An aspartate sits in a loop of our target, just after a pair of glycines and just before an arginine, and that is the place to keep your eye on. The target is tRNA 2-thiouridine synthesizing protein A from Actinomycetes, and the binder is an antibody Fv with a heavy and a light chain. Every structure and outcome here comes from computation, with no measured affinity behind it.

Here is the target sequence: MSSDPVVIDGGDRSCVRLLLELRGRIADLAPGTVVHLVAADPAAPIDLPAWCHLTGHDYLGPVDGAAAPTYALRVAADARPTSAESPWRPR

And here is the starting design: VH: QITLKESGPTLVKPTQTLTLTCTVSGFSLTSYSVNWIRQPPGKALEWLGVIYINDDKEYNAAFMSRLTITKDNSKNQVVLTMNNMDPVDTATYYCARGRGTGGPDTFAYWGQGTLVTVSS VL: DIQMTQSPSSLSASVGDRVTITCKASQDILIFLAWYQQKPGKAPKLLIYDATNRETGVPDRFSGSGYGTDFTFTISSLQPEDIATYFCQQDLSDPVTFGQGTKLEIK

The predicted pose of the binder on its target:
């Protein structure tokens, strides 16, 4: 049975707050897990790929046909964690 | 034209429950979150909480034991309920919306506010 | 919680003066700081977001600077209509917190 993606509905949270939540949620996910992030902030398609590049997670791009802006990523086994206070700072 | 307006009682007795309604116009509650913020007379603003477009809620920990925020998207209403009111809760209560792009927690749109007095 | 401390608590200046207000965060908030103006009996008005950006319609005599924990708000040439209380606010983490305000008066 294929794993369904983990859906994280960020609503209209600012992208910085959404990335802090994402960091926390990903810590409990197995490597290879696909995450679908619902994010209304127009900064998300810019900031999420940059965050994935910084951390080593695989950015998979926008999810076509979603009712709300949704972006996919895959959890990496050896990703670099970021600070609890700032998603843009490595630990 | 974006507007927010607070309504509800202006006088509440100690221990009673406050219910305030924020009625919004010019935007959809499915597209923007709404925050509640209060200001005791002569004092700093205090953030109470937010209800997000997906119905998630976040509350200031100082108030969360007695605070509930709900909404009705079709009625354009956001409701604040605060239990066990005390005279120190006397304040002007505001509902507010963020600026949107890059700043849902940077409050560009405010209601006019409603003064709630908690007194015997 | 992130504490926001403003200085001074009150200030008196003449029309045309340069006015400077500072805000200090208890921990690093990067650029995630806003400045508000509040006149008596009115709701706050957003002036500056992300430390340096003026909100639409805000005159260019209002400016902000800073990064990390130390932030400055400046009115380059004080006008009579600028009599108000000014607040900083961090929006990096919950709870959103505000400075205690700086009351600005005209001599």
């Amino acid at each position: 049975m294929s794993s369904d993606p983990v859906v994280i509905d960020g609503g209209d949270r600012s992208c910085v707050r959404l990335l802090l939540e994402l960091r926390g949620r990903i810590a409990d996910l197995a490597p290879g897990t696909v995450v679908h992030l619902v994010a209304a902030d127009p900064a998300a398609p810019i900031d999420l790929p940059a965050w994935c590049h910084l951390t080593g997670h695989d950015y998979l791009g926008p999810v076509d046909g979603a009712a709300a802006p949704t972006y996919a990523l895959r959890v990496a086994a050896d990703a670099r964690p970021t600070s609890a206070e700032s998603p843009w700072r490595p630990r | 034209q974006i507007t927010l307006k607070e309504s509800g009682p202006t006088l509440v007795k100690p221990t009673q429950t406050l219910t305030l309604t924020c009625t919004v116009s010019g935007f959809s509650l499915t597209s923007y979150s709404v925050n509640w913020i209060r200001q005791p007379p002569g004092k700093a603003l205090e953030w109470l909480g937010v209800i997000y477009i997906n119905d998630d809620k976040e509350y200031n920990a100082a108030f969360m034991s007695r605070l509930t925020i709900t909404k009705d998207n079709s009625k354009n209403q956001v409701v604040l309920t605060m239990n066990n009111m005390d005279p120190v809760d006397t304040a002007t209560y505001y509902c507010a919306r963020g600026r949107g792009t890059g700043g849902p927690d940077t409050f560009a749109y405010w209601g006019q506010g409603t003064l709630v007095t908690v007194s015997s | 919680d992130i504490q926001m401390t403003q200085s001074p608590s009150s200030l008196s200046a003449s029309v045309g003066d340069r006015v400077t207000i500072t805000c200090k965060a208890s921990q690093d908030i990067l650029i995630f700081l806003a400045w508000y103006q509040q006149k008596p009996g009115k709701a706050p008005k957003l002036l500056i977001y992300d430390a340096t950006n003026r909100e639409t319609g805000v005159p260019d005599r209002f400016s902000g600077s800073g990064y990390g924990t130390d932030f400055t708000f400046t009115i380059s040439s004080l006008q009579p209509e600028d009599i108000a209380t000014y607040f900083c606010q961090q929006d990096l983490s919950d709870p959103v917190t505000f400075g205690q305000g700086t009351k600005l008066e005209i001599k």

Numbering runs sequentially along each chain, following no antibody convention. Our aspartate is target D12, and it takes hydrogen bonds from heavy S33 and the backbone of heavy I53. Nearby, heavy N54 bonds to target D9. Target R13 lies against heavy Y52 and forms salt bridges with heavy D56 and E58, while target R17 pairs with heavy D105 and light D94. Light F32 and L92 cover target V16.

We begin with T to Q at heavy position 101, in CDR-H3. Predicted binding to the target is improved. Threonine only grazes target P42, and the longer glutamine brushes both D41 and P42. Extra reach may help, though contacts this faint explain little. We carry Q101 forward in the running best.

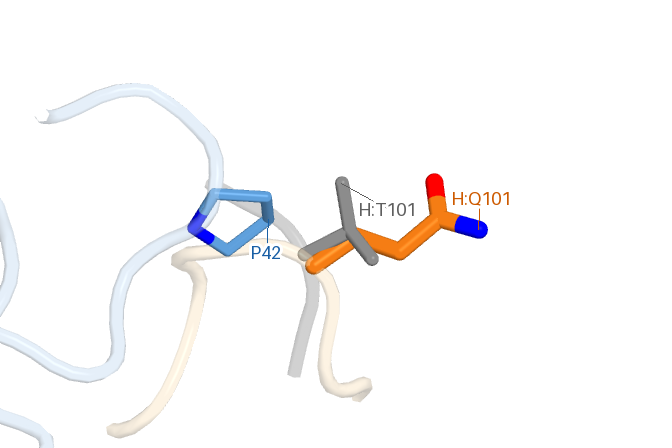
T to Q at heavy position 101 beside target P42, with the old side chain gray, the new one orange and the target blue. Dashes in these pictures mark polar contacts in a single prediction; some don't hold up in repeat predictions, and the text doesn't count them.

Next come I to V at heavy position 53 and S to W at light position 93. Relative to the running best, they make a far poorer predicted binder. The isoleucine rests against target G11 and D12, and the serine skims target R17. The candidate cannot be placed reliably, so lost packing, added bulk or both could be responsible.

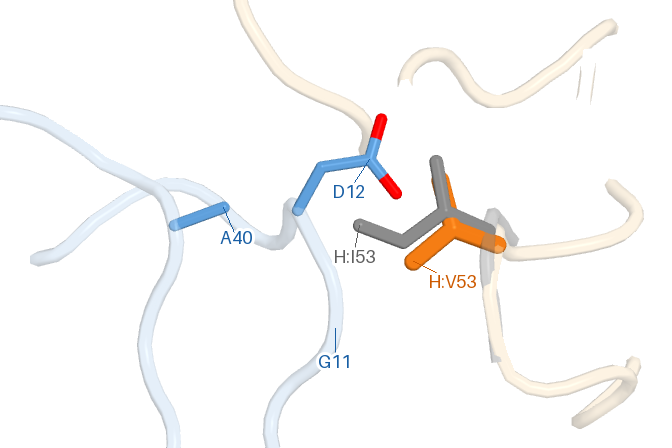
I to V at heavy position 53, overlaid on the earlier pose, with target G11, D12 and A40.

Now take P to Y at heavy position 104. Its computed affinity comes out behind the running best. Proline lies against target R13 and S14. Tyrosine keeps those and adds D12 and R17, and heavy D105 gains packing with R17 too. So more contact need not help. Perhaps proline's rigid ring holds the loop in a useful shape.

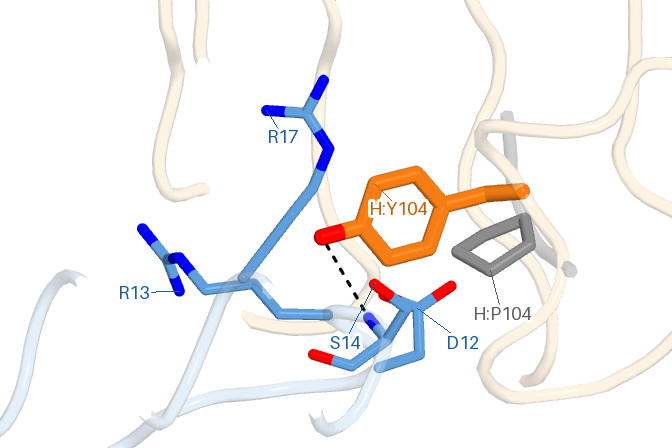
P to Y at heavy position 104, among target D12, R13, S14 and R17.

With I to R at heavy position 53 and N to V at heavy position 54, the binder is expected to bind far less tightly. The asparagine hydrogen bonds to both the backbone and side chain of target D9, which valine's side chain cannot do. Arginine, meanwhile, brings charge to a packing position. No dependable pose emerges, and we cannot divide the blame.

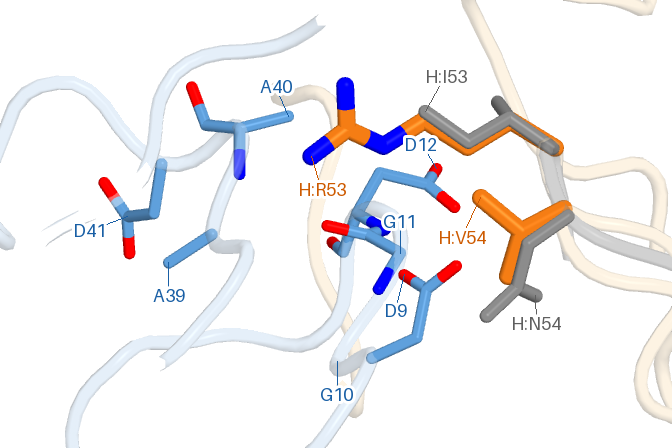
I to R at heavy position 53 and N to V at 54, on the earlier pose, near target D9 through D12.

What about L to W at light position 92? This candidate is predicted to perform worse than the running best. Both side chains press against target V16, but the hydrogen bond from this residue's backbone to target R17 disappears. The large ring may nudge the backbone out of position.

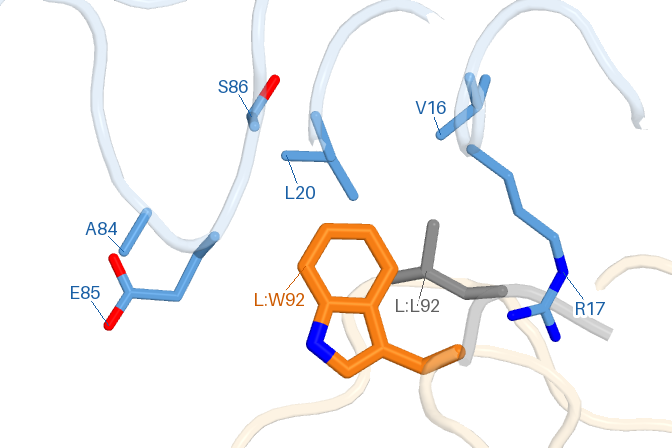
L to W at light position 92, with target V16, R17 and L20 among its neighbours.

If the binder takes Y to H at heavy position 52 and G to Q at heavy position 102, its complex is expected to form far less readily. The tyrosine offers target R13 a broad aromatic surface, and the glycine lightly touches target S14, D41 and P42. A smaller ring or a crowded loop could each hurt, but there is no trustworthy structure to check.

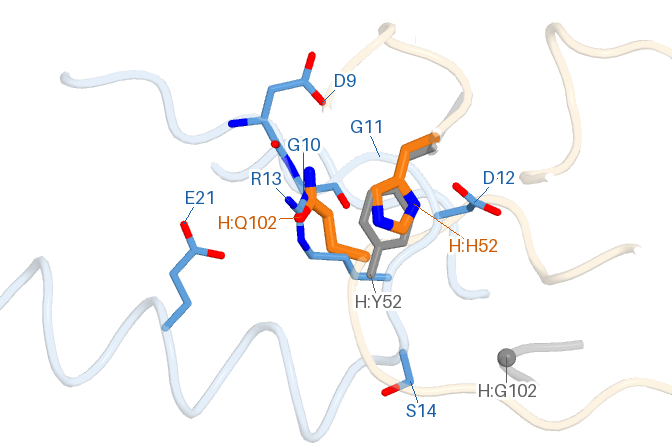
Y to H at heavy position 52 and G to Q at 102, on the earlier pose, near target D12, R13 and S14.

Under I to L at heavy position 53 and L to V at light position 92, modelled binding is severely impaired. Both changes look conservative, yet they reshape the surfaces meeting target G11 and D12 on one side and V16 on the other. The pose becomes uncertain. Being hydrophobic is apparently not enough at one or both positions.

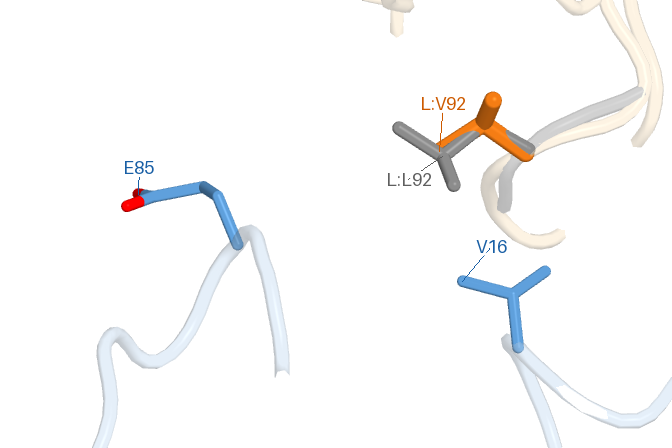
L to V at light position 92, overlaid on the earlier pose, with target V16 and E85.

Changing Q to M at heavy position 101 makes a poorer predicted binder than the running best. Glutamine's glancing contact with target D41 gives way to an equally faint one with A40, while P42 stays within reach. Methionine lacks the polar amide, but these contacts do not really explain the loss.

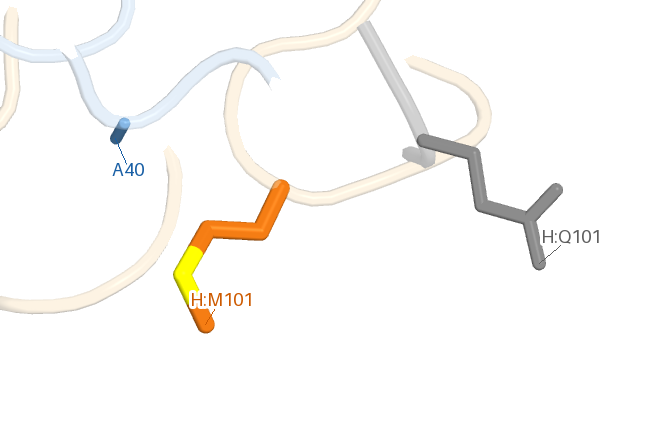
Q to M at heavy position 101 near target A40, with the old binder laid onto the new pose.

Now I to Q at heavy position 53, by itself. The predicted affinity comes out far behind, and this time we can assign the loss to one position. Although no credible pose is found, we can infer that a flexible, polar side chain is a poor substitute for branched isoleucine against target G11 and D12.

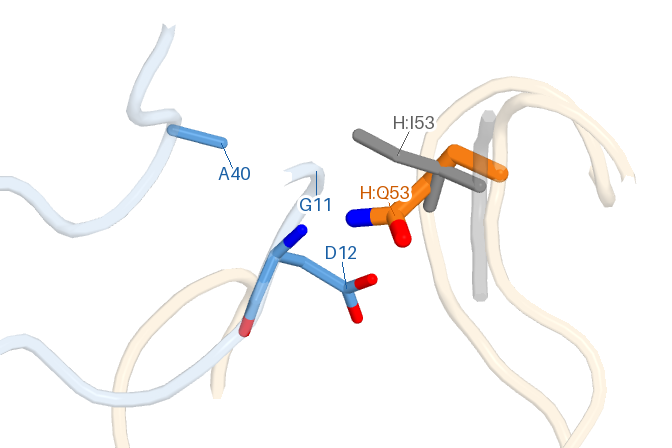
I to Q at heavy position 53, on the earlier pose, facing target G11, D12 and A40.

With I to R at heavy position 53 alone, the binder is expected to bind much less tightly. You might imagine arginine pairing with target D12, but no settled complex appears. Target G11 has no side chain, so isoleucine packs directly against backbone there, probably an awkward place for a long, charged residue.

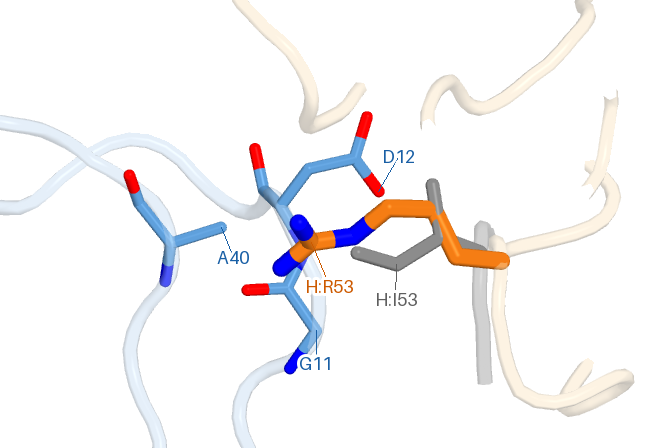
I to R at heavy position 53, on the earlier pose, beside target G11, D12 and A40.

Move one residue back, for Y to K at heavy position 52. In the prediction, this candidate performs far worse than the running best. Lysine removes the ring that supports target R13 and puts a positive charge near that arginine. Either could hurt, though without a reliable pose this remains inference.

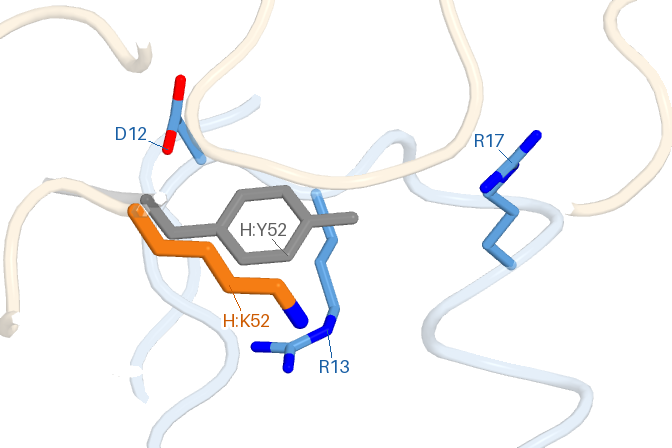
Y to K at heavy position 52, overlaid on the earlier pose, with target D12, R13 and R17.

If we combine I to M at heavy position 53 with Q to N at heavy position 101, the complex is predicted to form much less readily. Methionine gives up the branching beside target G11 and D12, and asparagine shortens the reach toward D41 and P42. The new contacts are unresolved. Earlier candidates make us suspect position 53, but this pair cannot establish that.

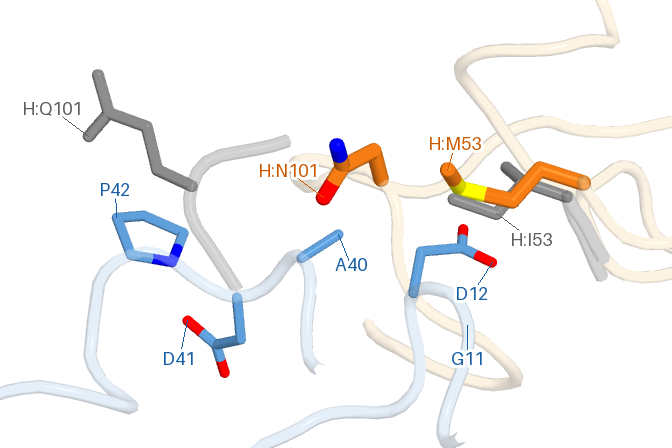
I to M at heavy position 53 and Q to N at 101, on the earlier pose, near target G11, D12, D41 and P42.

Next, N to D at heavy position 54 comes with D to Y at light position 91. Computed binding is greatly impaired. The heavy change sets an acid against target D9, where the neutral amide makes hydrogen bonds. The light change enlarges a residue whose backbone bonds to target R17. Repulsion and crowding are both plausible, with no firm pose to decide between them.

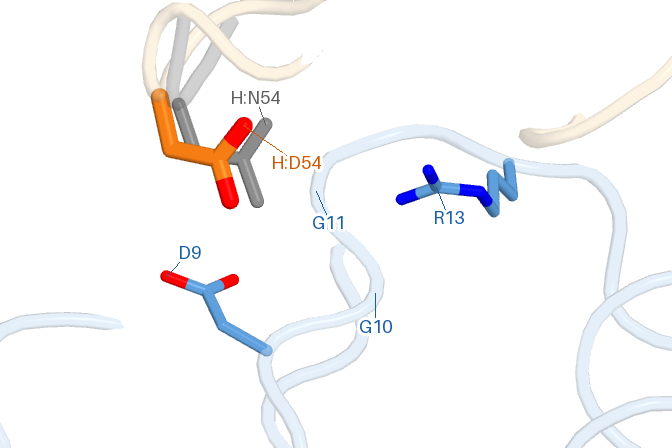
N to D at heavy position 54, on the earlier pose, with target D9, G10, G11 and R13.

Now Q to P at heavy position 101 comes with L to I at light position 30. Together they make a better predicted binder than the running best. Proline settles against target A40, where glutamine only brushes D41 and P42, while the light chain's contact with target S86 weakens. Proline may also steady the loop, but neither change is tested alone. We carry both forward.

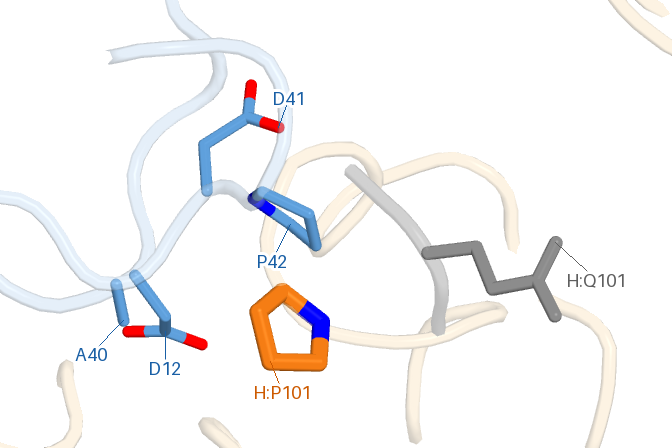
Q to P at heavy position 101 near target D12, A40, D41 and P42, with the old binder laid onto the new pose.

From there, try G to N at heavy position 102. The modelled affinity falls far behind. In the running best, this glycine's backbone now hydrogen bonds to the backbone of target D12. The candidate has no convincing placement, which suggests that so close an approach needs glycine's small size or its unusual backbone angles.

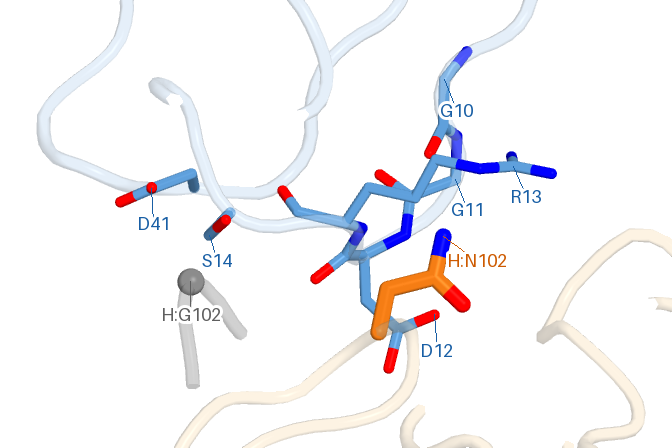
G to N at heavy position 102, on the earlier pose, with target G10 through S14 and D41.

With P to I at heavy position 101 and T to A at heavy position 106, we expect far weaker binding. The proline rests on target A40, whereas the threonine makes no lasting contact with the target. Either might help shape CDR-H3, and the model is too uncertain to say which matters.

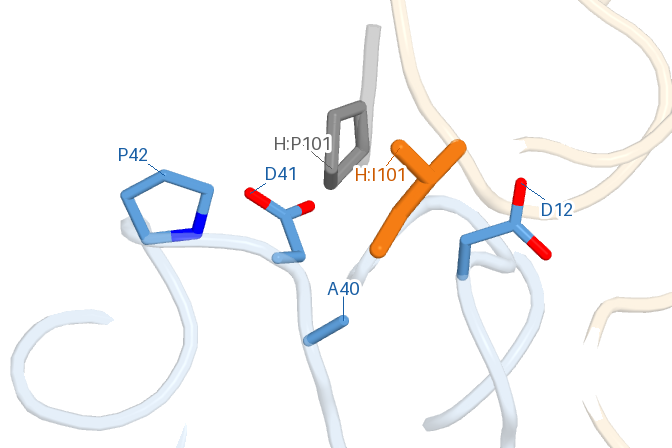
P to I at heavy position 101, on the earlier pose, among target D12, A40, D41 and P42.

Consider G to A at heavy position 102 with S to P at light position 93. This candidate is predicted to perform much worse than the running best. Even a methyl group might disturb the backbone bond to target D12, but proline could also distort the light loop beside target R17. No clear pose separates these explanations.

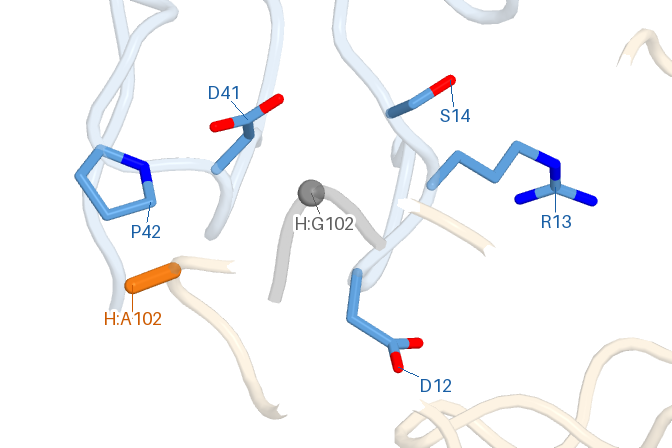
G to A at heavy position 102, on the earlier pose, near target D12, R13 and S14.

If the binder undergoes G to S at heavy position 103, its complex is expected to form more readily. The glycine has no persistent target contact, and serine just reaches target D12. Elsewhere, light I30 now packs against target S86. A small adjustment of the loop or the overall fit may be responsible, since the local contact is so slight. We keep the serine.

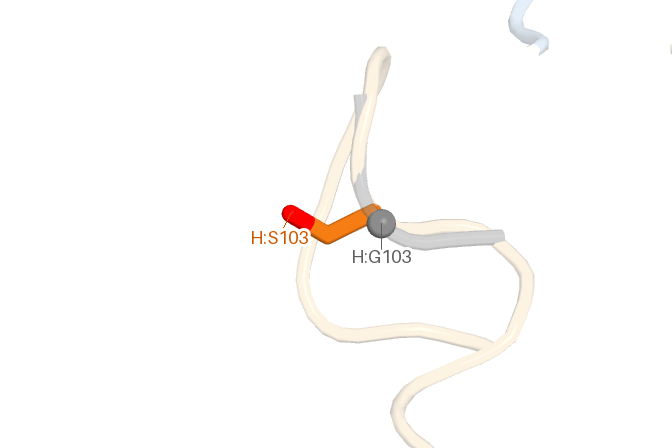
G to S at heavy position 103, with no target residue close enough to be drawn.

That gives us the overall best, which differs from the start by T to P at heavy position 101, G to S at heavy position 103 and L to I at light position 30. Its predicted binding is far better than the starting design's, although confidence in the modelled interface is only moderate.

Here is its sequence: VH: QITLKESGPTLVKPTQTLTLTCTVSGFSLTSYSVNWIRQPPGKALEWLGVIYINDDKEYNAAFMSRLTITKDNSKNQVVLTMNNMDPVDTATYYCARGRGPGSPDTFAYWGQGTLVTVSS VL: DIQMTQSPSSLSASVGDRVTITCKASQDIIIFLAWYQQKPGKAPKLLIYDATNRETGVPDRFSGSGYGTDFTFTISSLQPEDIATYFCQQDLSDPVTFGQGTKLEIK

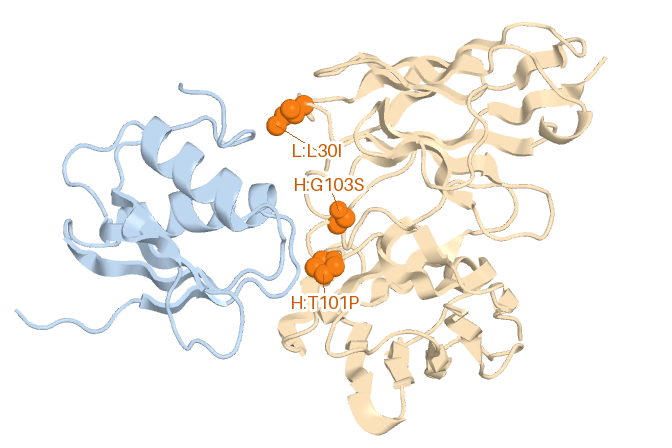
The whole final complex, with the target pale blue, the binder pale orange and the side chains that differ from the start as orange spheres.

So what does this target want? The predictions favor a close fit around its loop from D9 to R13. That means a neutral amide at heavy 54 for target D9, isoleucine at heavy 53 against G11 and D12, and tyrosine at heavy 52 against R13. Heavy S33 and the backbone of heavy G102 also hold target D12. Across heavy 101 to 104, the favored run is compact: proline, glycine, serine, proline.

The best model also keeps acids around the target's arginines, heavy D56 and E58 for R13 and heavy D105 and light D94 for R17, though no candidate tests them. Light F32 and L92 give target V16 its hydrophobic cover, while the backbones of light D91 and L92 bond to R17.

The predictions argue against replacing heavy I53, against lysine at heavy 52 or a side chain at heavy 102, and against large aromatic rings at heavy 104 or light 92. They favor preserving the contacts at the center and making modest changes beside them.